Tuning a nanobody against a tail assembly chaperone

The target is a tail assembly chaperone E/41/14-like protein from Enterobacterales, or possibly one domain of it.

Target sequence: MSEQNENIVILEEPIKRGDTLITQIEIIKPNAGHLRGIGLAALANADVDALTVILPRITVPNLTTQDCKSLHLPDLIAMAGKVIGFLSPKSEQ

The binder is a nanobody of 118 residues, starting as: QVQLQESGGGLVQAGGSLRLSCAASAALSSFPITGWYRQAPGKERAAAAAAFGGGATLAADSVKGRFTISRDNAKNTVYLQMNSLKPEDTAVYYCAANSFRGGITTYWGQGTQVTVSS

The two are predicted to dock like this:
Amino acid sequence: MSEQNENIVILEEPIKRGDTLITQIEIIKPNAGHLRGIGLAALANADVDALTVILPRITVPNLTTQDCKSLHLPDLIAMAGKVIGFLSPKSEQ
Amino acid sequence: QVQLQESGGGLVQAGGSLRLSCAASAALSSFPITGWYRQAPGKERAAAAAAFGGGATLAADSVKGRFTISRDNAKNTVYLQMNSLKPEDTAVYYCAANSFRGGITTYWGQGTQVTVSS
Repeated sequence: MSEQNENIVILEEPIKRGDTLITQIEIIKPNAGHLRGIGLAALANADVDALTVILPRITVPNLTTQDCKSLHLPDLIAMAGKVIGFLSPKSEQ
Repeated sequence: QVQLQESGGGLVQAGGSLRLSCAASAALSSFPITGWYRQAPGKERAAAAAAFGGGATLAADSVKGRFTISRDNAKNTVYLQMNSLKPEDTAVYYCAANSFRGGITTYWGQGTQVTVSS
């Protein structure tokens, strides 16, 4: 069993980017710059608008806003979990 | 310990409707994401619909326009209204709720069978 990277989301529905398919996304730990203009309470409550704003800033490869709006439901849920996990105290994980 | 209890499943003819209910043992405000997943025979469990913080709801492409998720905070209950049912909707339907205290935790119900006959 290969070790899972805690910050990698494997997409159930790959995203087409030109001639390539994006099959997985790394979520990086946000800094204050990434969080600019985002309500932390909204993000912690999995507000979709807040998620759509932050994900383009912290994904590798970078998602566009349109990519975020087109995410399939299980992929959005998985990404929300990774983002919100960075906001939680680590001693409770 | 959070408990989720589904009800409302059963046998229905294609084109018909069912409403699933999921009663939570804790306030729904504790769960920024609540949703319904389903597992068809021989397939992995997949998300069907979810309600997010701020009031947004999303549905999987296969059920978009046919399934509507809603929440009743006073009753601590999540609903899935399923309309225009098709045989491929046959599955066990699970209620799920996500908590973000100390990381993300998913609580699952035991599931309710939905069978759609042609």

The site on the target is largely helical. It includes a stretch from Ala44 to Val48, the nonpolar side chains of Leu73, Leu76 and Ile77, and a continuation through Gly81 and Ile84 to Ser88.

All structures and binding outcomes here are computational estimates, and none has been measured. Residues are numbered sequentially along each chain, not by an antibody scheme, and CDR1 to CDR3 are the nanobody's variable loops. Each step mutates the parent sequence, meaning the best design so far.

1. The binder's Gly103, in CDR3, has no lasting contact with the target. Is glutamine in place of Gly103 worth trying? Result: Probably not; binding is predicted to fall. The variant cannot be placed reliably on the target, and the contacts do not explain why.

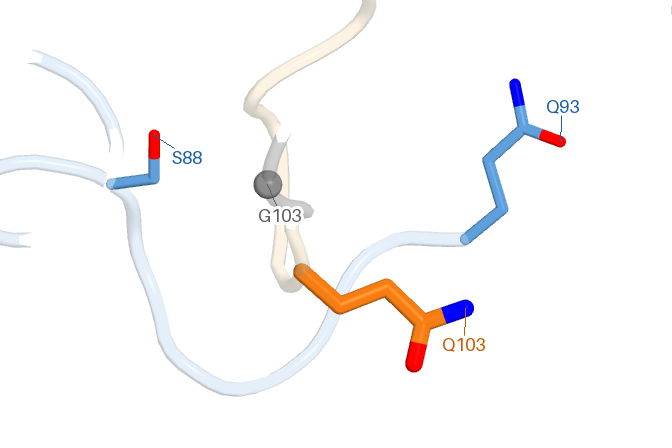
Glutamine (orange) in place of the binder's Gly103 (gray), with target residues Ser88 and Gln93 (blue). Here and below, any dashes link polar atoms that lie close in one sampled model; some don't hold up in repeat predictions, and the text doesn't count them.

2. The binder's Gly54, in CDR2, grazes the target's Asp47. Is tyrosine in place of Gly54 affinity-enhancing, affinity-reducing or affinity-neutral? Result: Predicted to be strongly affinity-reducing. No dependable binding arrangement emerges. The loop may need glycine's flexibility or small size.

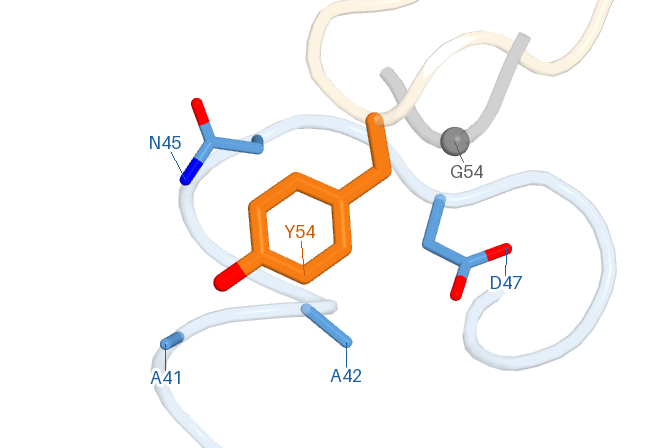
Tyrosine in place of Gly54, with the target's Ala41, Ala42, Asn45 and Asp47.

3. The binder's Leu58, in CDR2, rests against the target's Leu73. Is valine in place of Leu58 an improvement over the parent sequence? Result: No, it is a predicted setback. The modelled complex becomes uncertain; valine may be too short to reach the target well.

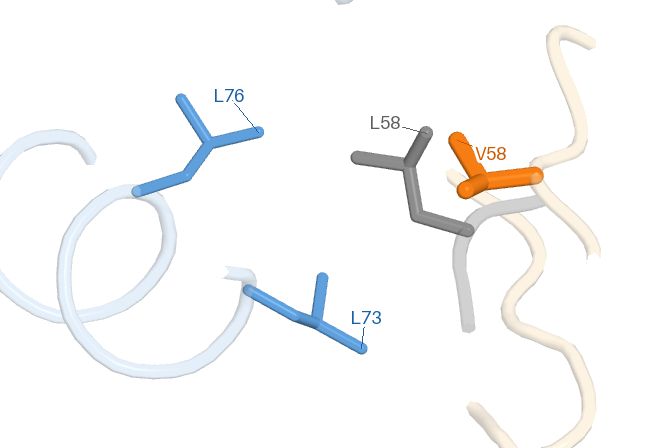
Valine in place of Leu58, with the target's Leu73 and Leu76.

4. The binder's Gly53, in CDR2, hydrogen-bonds backbone to backbone with the target's Asn45. Is isoleucine in place of Gly53 worthwhile? Result: Probably not; weaker binding is expected. The binder finds no convincing position. A bulky side chain plausibly keeps the two backbones apart.

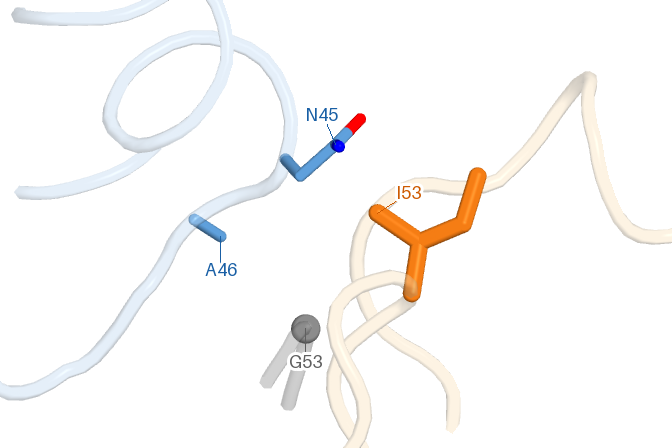
Isoleucine in place of Gly53, with the target's Asn45 and Ala46.

5. How would you categorise arginine in place of Gly54, the binder residue that skims the target's Asp47? Result: Affinity-reducing, by prediction. Arginine could in principle pair with aspartate, but no reliable complex appears. As with tyrosine, losing glycine seems to cost more than the side chain offers.

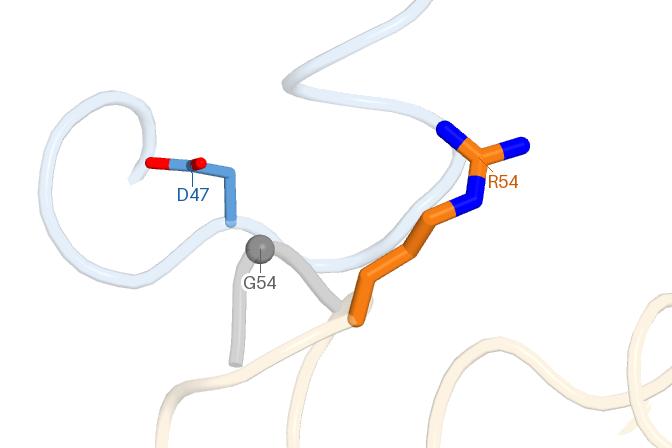
Arginine in place of Gly54, with the target's Asp47.

6. The binder's Pro32, in CDR1, lies against the target's Asn45. Does glutamine in place of Pro32 improve on the parent sequence? Result: No, it is predicted to be on par, so proline stays. Glutamine meets Asn45 too, suggesting that this contact does not require proline's ring.

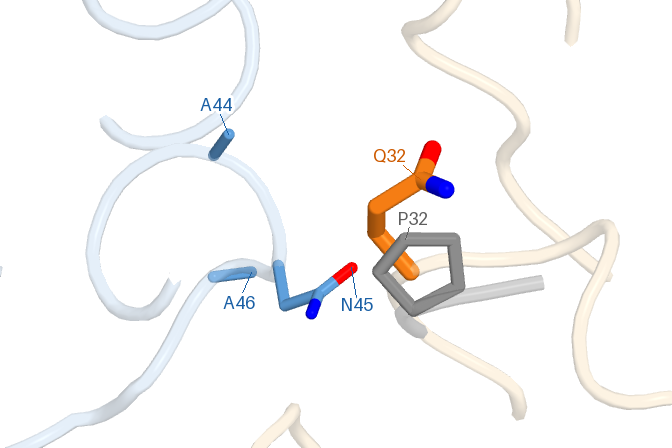
Glutamine in place of Pro32, with the target's Ala44, Asn45 and Ala46.

7. The binder's Phe52, in CDR2, nestles among the target's Ala46, Val48, Leu73, Leu76 and Ile77. Is asparagine in place of Phe52 worth a try? Result: Probably not; binding is predicted to fall sharply. No trustworthy placement remains. A small polar amide is probably a poor substitute for an aromatic ring in this hydrophobic patch.

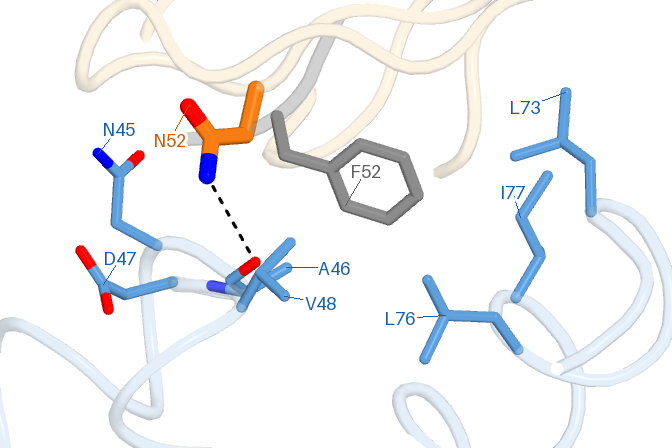
Asparagine in place of Phe52, with target residues including Ala46, Val48, Leu73, Leu76 and Ile77.

8. The binder's Asn98, in CDR3, makes no consistent target contact. Does glutamine in place of Asn98 enhance affinity, reduce it or leave it alone? Result: It is predicted to enhance affinity, and joins the parent sequence. Gln98 brushes the target's Ile77, while the binder's Ala50 eases away from the target's Leu73. The extra reach may help, though so light a contact is a thin explanation.

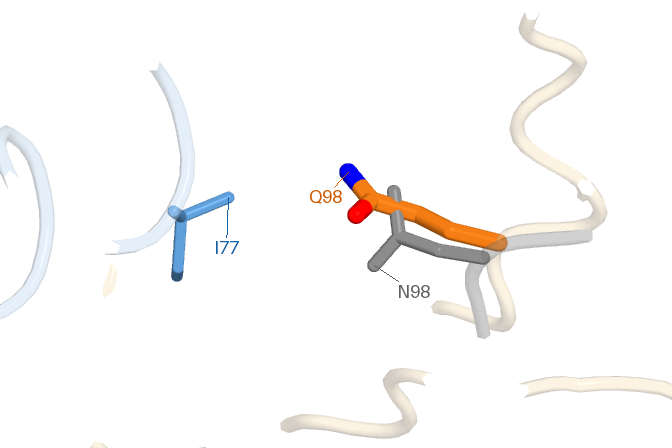
Glutamine in place of Asn98, with the target's Ile77.

9. The binder's Gly103 now just reaches the target's Ser88. Is glutamine in place of Gly103 an improvement on this new parent sequence? Result: No, predicted binding is about the same, and glycine stays. Gln103 holds no steady contact. The contrast with step 1 suggests that a mutation's effect depends on the surrounding sequence.

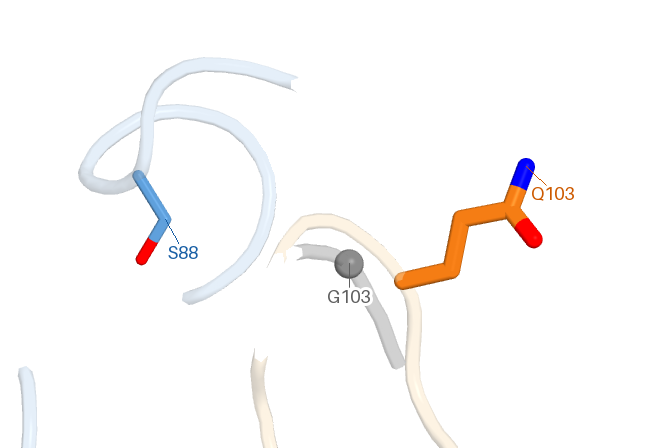
Glutamine in place of Gly103, with the target's Ser88.

10. The binder's Leu58 now touches the target's Leu73 and Leu76. Is tyrosine in place of Leu58 worth making? Result: Probably not; a drop in binding is predicted. Tyrosine keeps both contacts and adds the target's Val48, and the binder's Ala50 returns to Leu73. Added contact need not mean a better fit, and the contacts leave this loss unexplained.

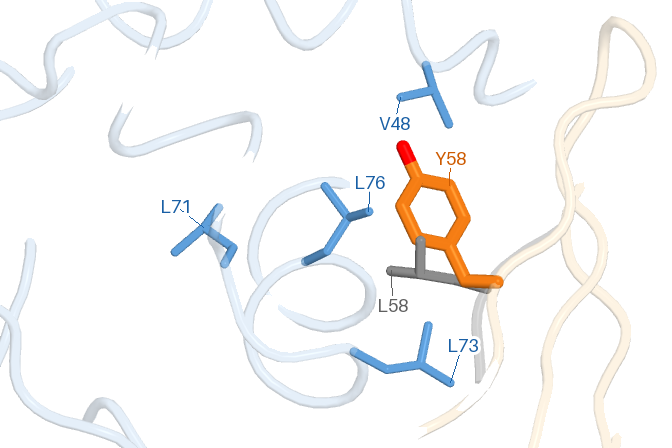
Tyrosine in place of Leu58, with the target's Val48, Leu71, Leu73 and Leu76.

11. The backbone of the binder's Gly53 now hydrogen-bonds to those of the target's Asn45 and Ala46. Which category fits phenylalanine in place of Gly53? Result: Strongly affinity-reducing, as computed. The binder has no credible placement. As with isoleucine, bulk probably disrupts the close backbone pairing.

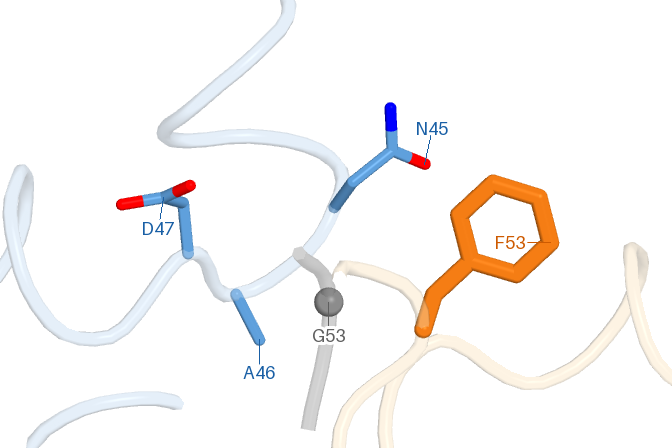
Phenylalanine in place of Gly53, with the target's Asn45, Ala46 and Asp47.

12. The binder's Leu58 still sits against the target's Leu73 and Leu76. Is glutamine in place of Leu58 an improvement? Result: Yes, a predicted improvement, and it is carried forward. Glutamine gives up Leu76, stays against Leu73 and hydrogen-bonds to the backbone of the target's Leu71. That bond, which leucine's side chain cannot form, is the likely benefit.

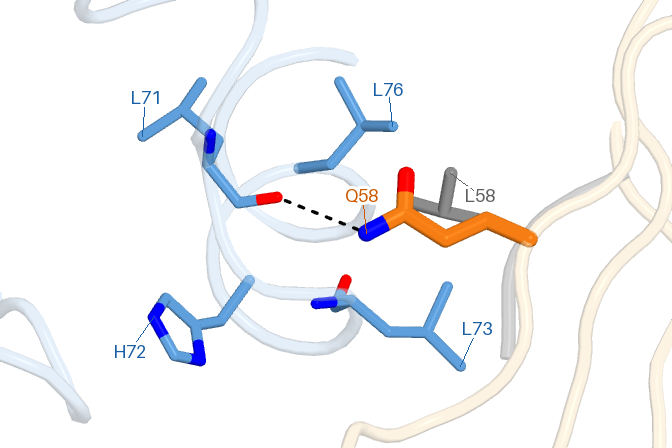
Glutamine in place of Leu58, with the target's Leu71, His72, Leu73 and Leu76.

13. The binder's Gln58 engages the target's Leu71 and Leu73, and its Gln98 grazes the target's Ile77. Are lysine in place of Gln58 and tyrosine in place of Gln98 worth trying together? Result: Probably not; binding is expected to weaken, so both glutamines stay. Lys58 shifts to the target's Leu76, and Tyr98 presses on Ile77. The binder's Ala47 and Ala50 gain contact with the target's Pro74 and Leu73, respectively. However, the Leu71 hydrogen bond disappears, as does one from the binder's Asp61 to the target's His72. Those losses may outweigh the added packing, but neither mutation can be blamed alone.

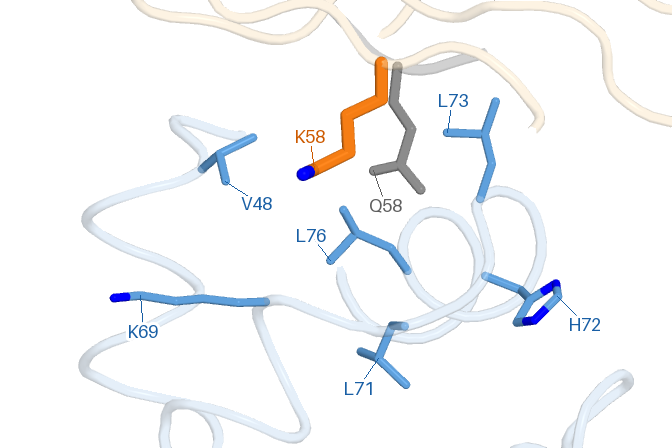
Lysine in place of Gln58, with target residues including Leu71, His72, Leu73 and Leu76.

14. The binder's Ala50, in CDR2, lightly touches the target's Leu73 and Ile77. Would leucine in place of Ala50 raise, lower or preserve affinity? Result: It is predicted to lower affinity greatly. No well-defined complex forms in the model, perhaps because the space is too tight for leucine.

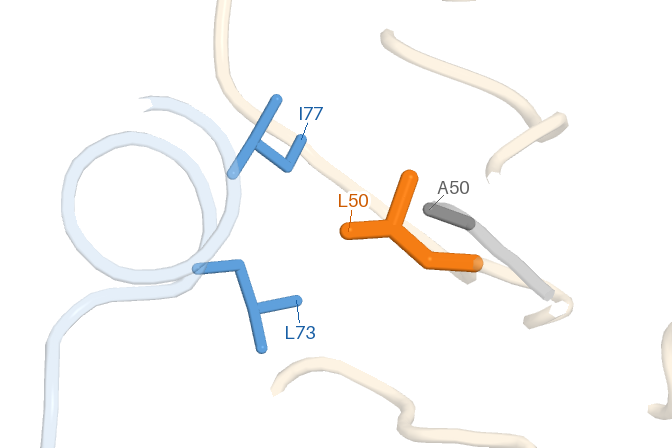
Leucine in place of Ala50, with the target's Leu73 and Ile77.

15. The binder's Phe52 still contacts the target's Ala46, Val48, Leu73, Leu76 and Ile77. Does tyrosine in place of Phe52 beat the parent sequence? Result: No, it is a large predicted setback. The ring loses Leu73 but keeps the others, and the binder's Ala50 settles against Ile77. The added hydroxyl is probably costly to bury among nonpolar side chains.

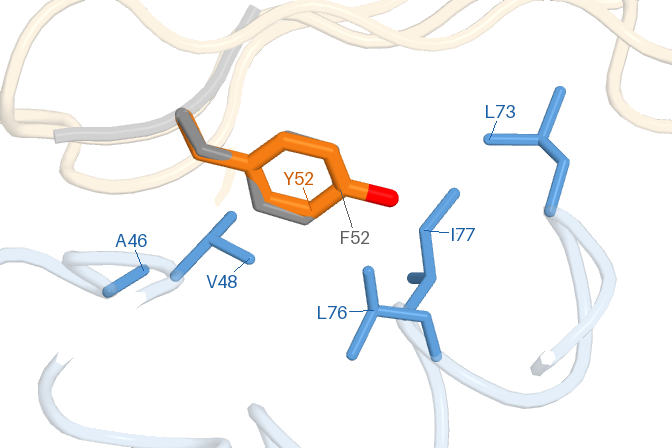
Tyrosine in place of Phe52, with the target's Ala46, Val48, Leu73, Leu76 and Ile77.

16. In the parent sequence, the binder's Ala50 still skims the target's Leu73 and Ile77. Is tyrosine in place of Ala50 worth it? Result: Probably not; a steep fall in binding is predicted. As with leucine, the binder cannot be positioned with confidence, which again suggests crowding.

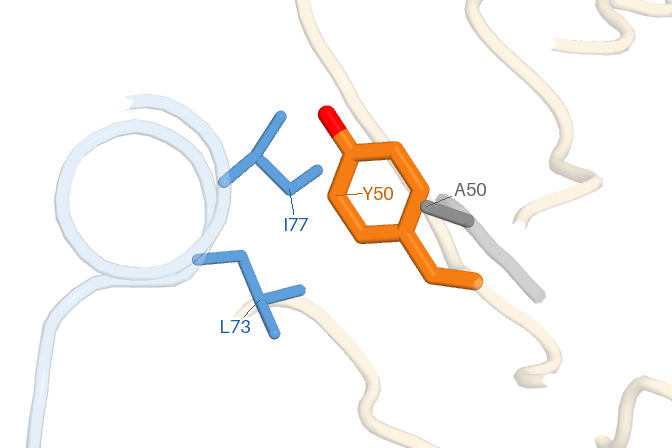
Tyrosine in place of Ala50, with the target's Leu73 and Ile77.

17. In the binder's CDR3, Gln98 brushes the target's Ile77 and Ile104 rests on the target's Gly81. How would you categorise leucine in place of Gln98 together with threonine in place of Ile104? Result: Affinity-enhancing, by prediction, and both are kept. Leu98 still only grazes Ile77, and Thr104 has no persistent contact. Leucine may suit its nonpolar neighbour and threonine may suit solvent, but the contacts do not explain the gain, and neither mutation is tested alone.

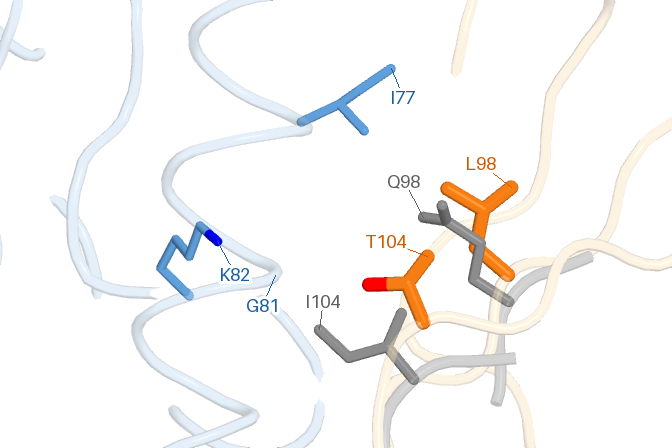
Leucine in place of Gln98 and threonine in place of Ile104, with the target's Ile77, Gly81 and Lys82.

The best design carries glutamine in place of Leu58, leucine in place of Asn98 and threonine in place of Ile104. It is predicted to bind far better than the starting nanobody, and its interface is modelled with confidence.

Final sequence: QVQLQESGGGLVQAGGSLRLSCAASAALSSFPITGWYRQAPGKERAAAAAAFGGGATQAADSVKGRFTISRDNAKNTVYLQMNSLKPEDTAVYYCAALSFRGGTTTYWGQGTQVTVSS

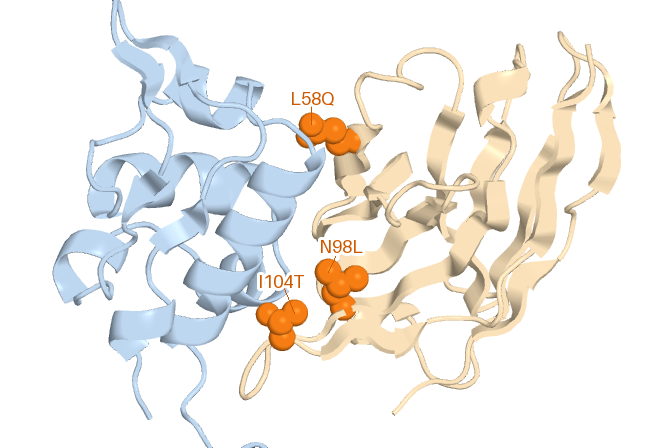
The final complex, with the target pale blue, the binder pale orange and side chains that differ from the start as orange spheres.

What does this target want from a binder? The predictions favor an interface centred on CDR2, with phenylalanine at binder position 52 against the target's Ala46, Val48, Leu73, Leu76 and Ile77. They favor glycine at 53 for backbone pairing with the target's Asn45 and Ala46, another glycine at 54, and a small alanine at 50. At 58, glutamine fares best, lying against the target's Leu73 while bonding to the backbone of its Leu71. In CDR3, they favor leucine at 98 paired with threonine at 104.

Around this core, the binder's Pro32, Ile33, Ala47, Ala56 and Phe100 supply nonpolar packing, and its Asp61 hydrogen-bonds to the target's His72. Of these, only position 32 is varied, and it tolerates glutamine. The predictions argue against polar groups at 52, bulky side chains at 50, 53 or 54, and valine or tyrosine at 58.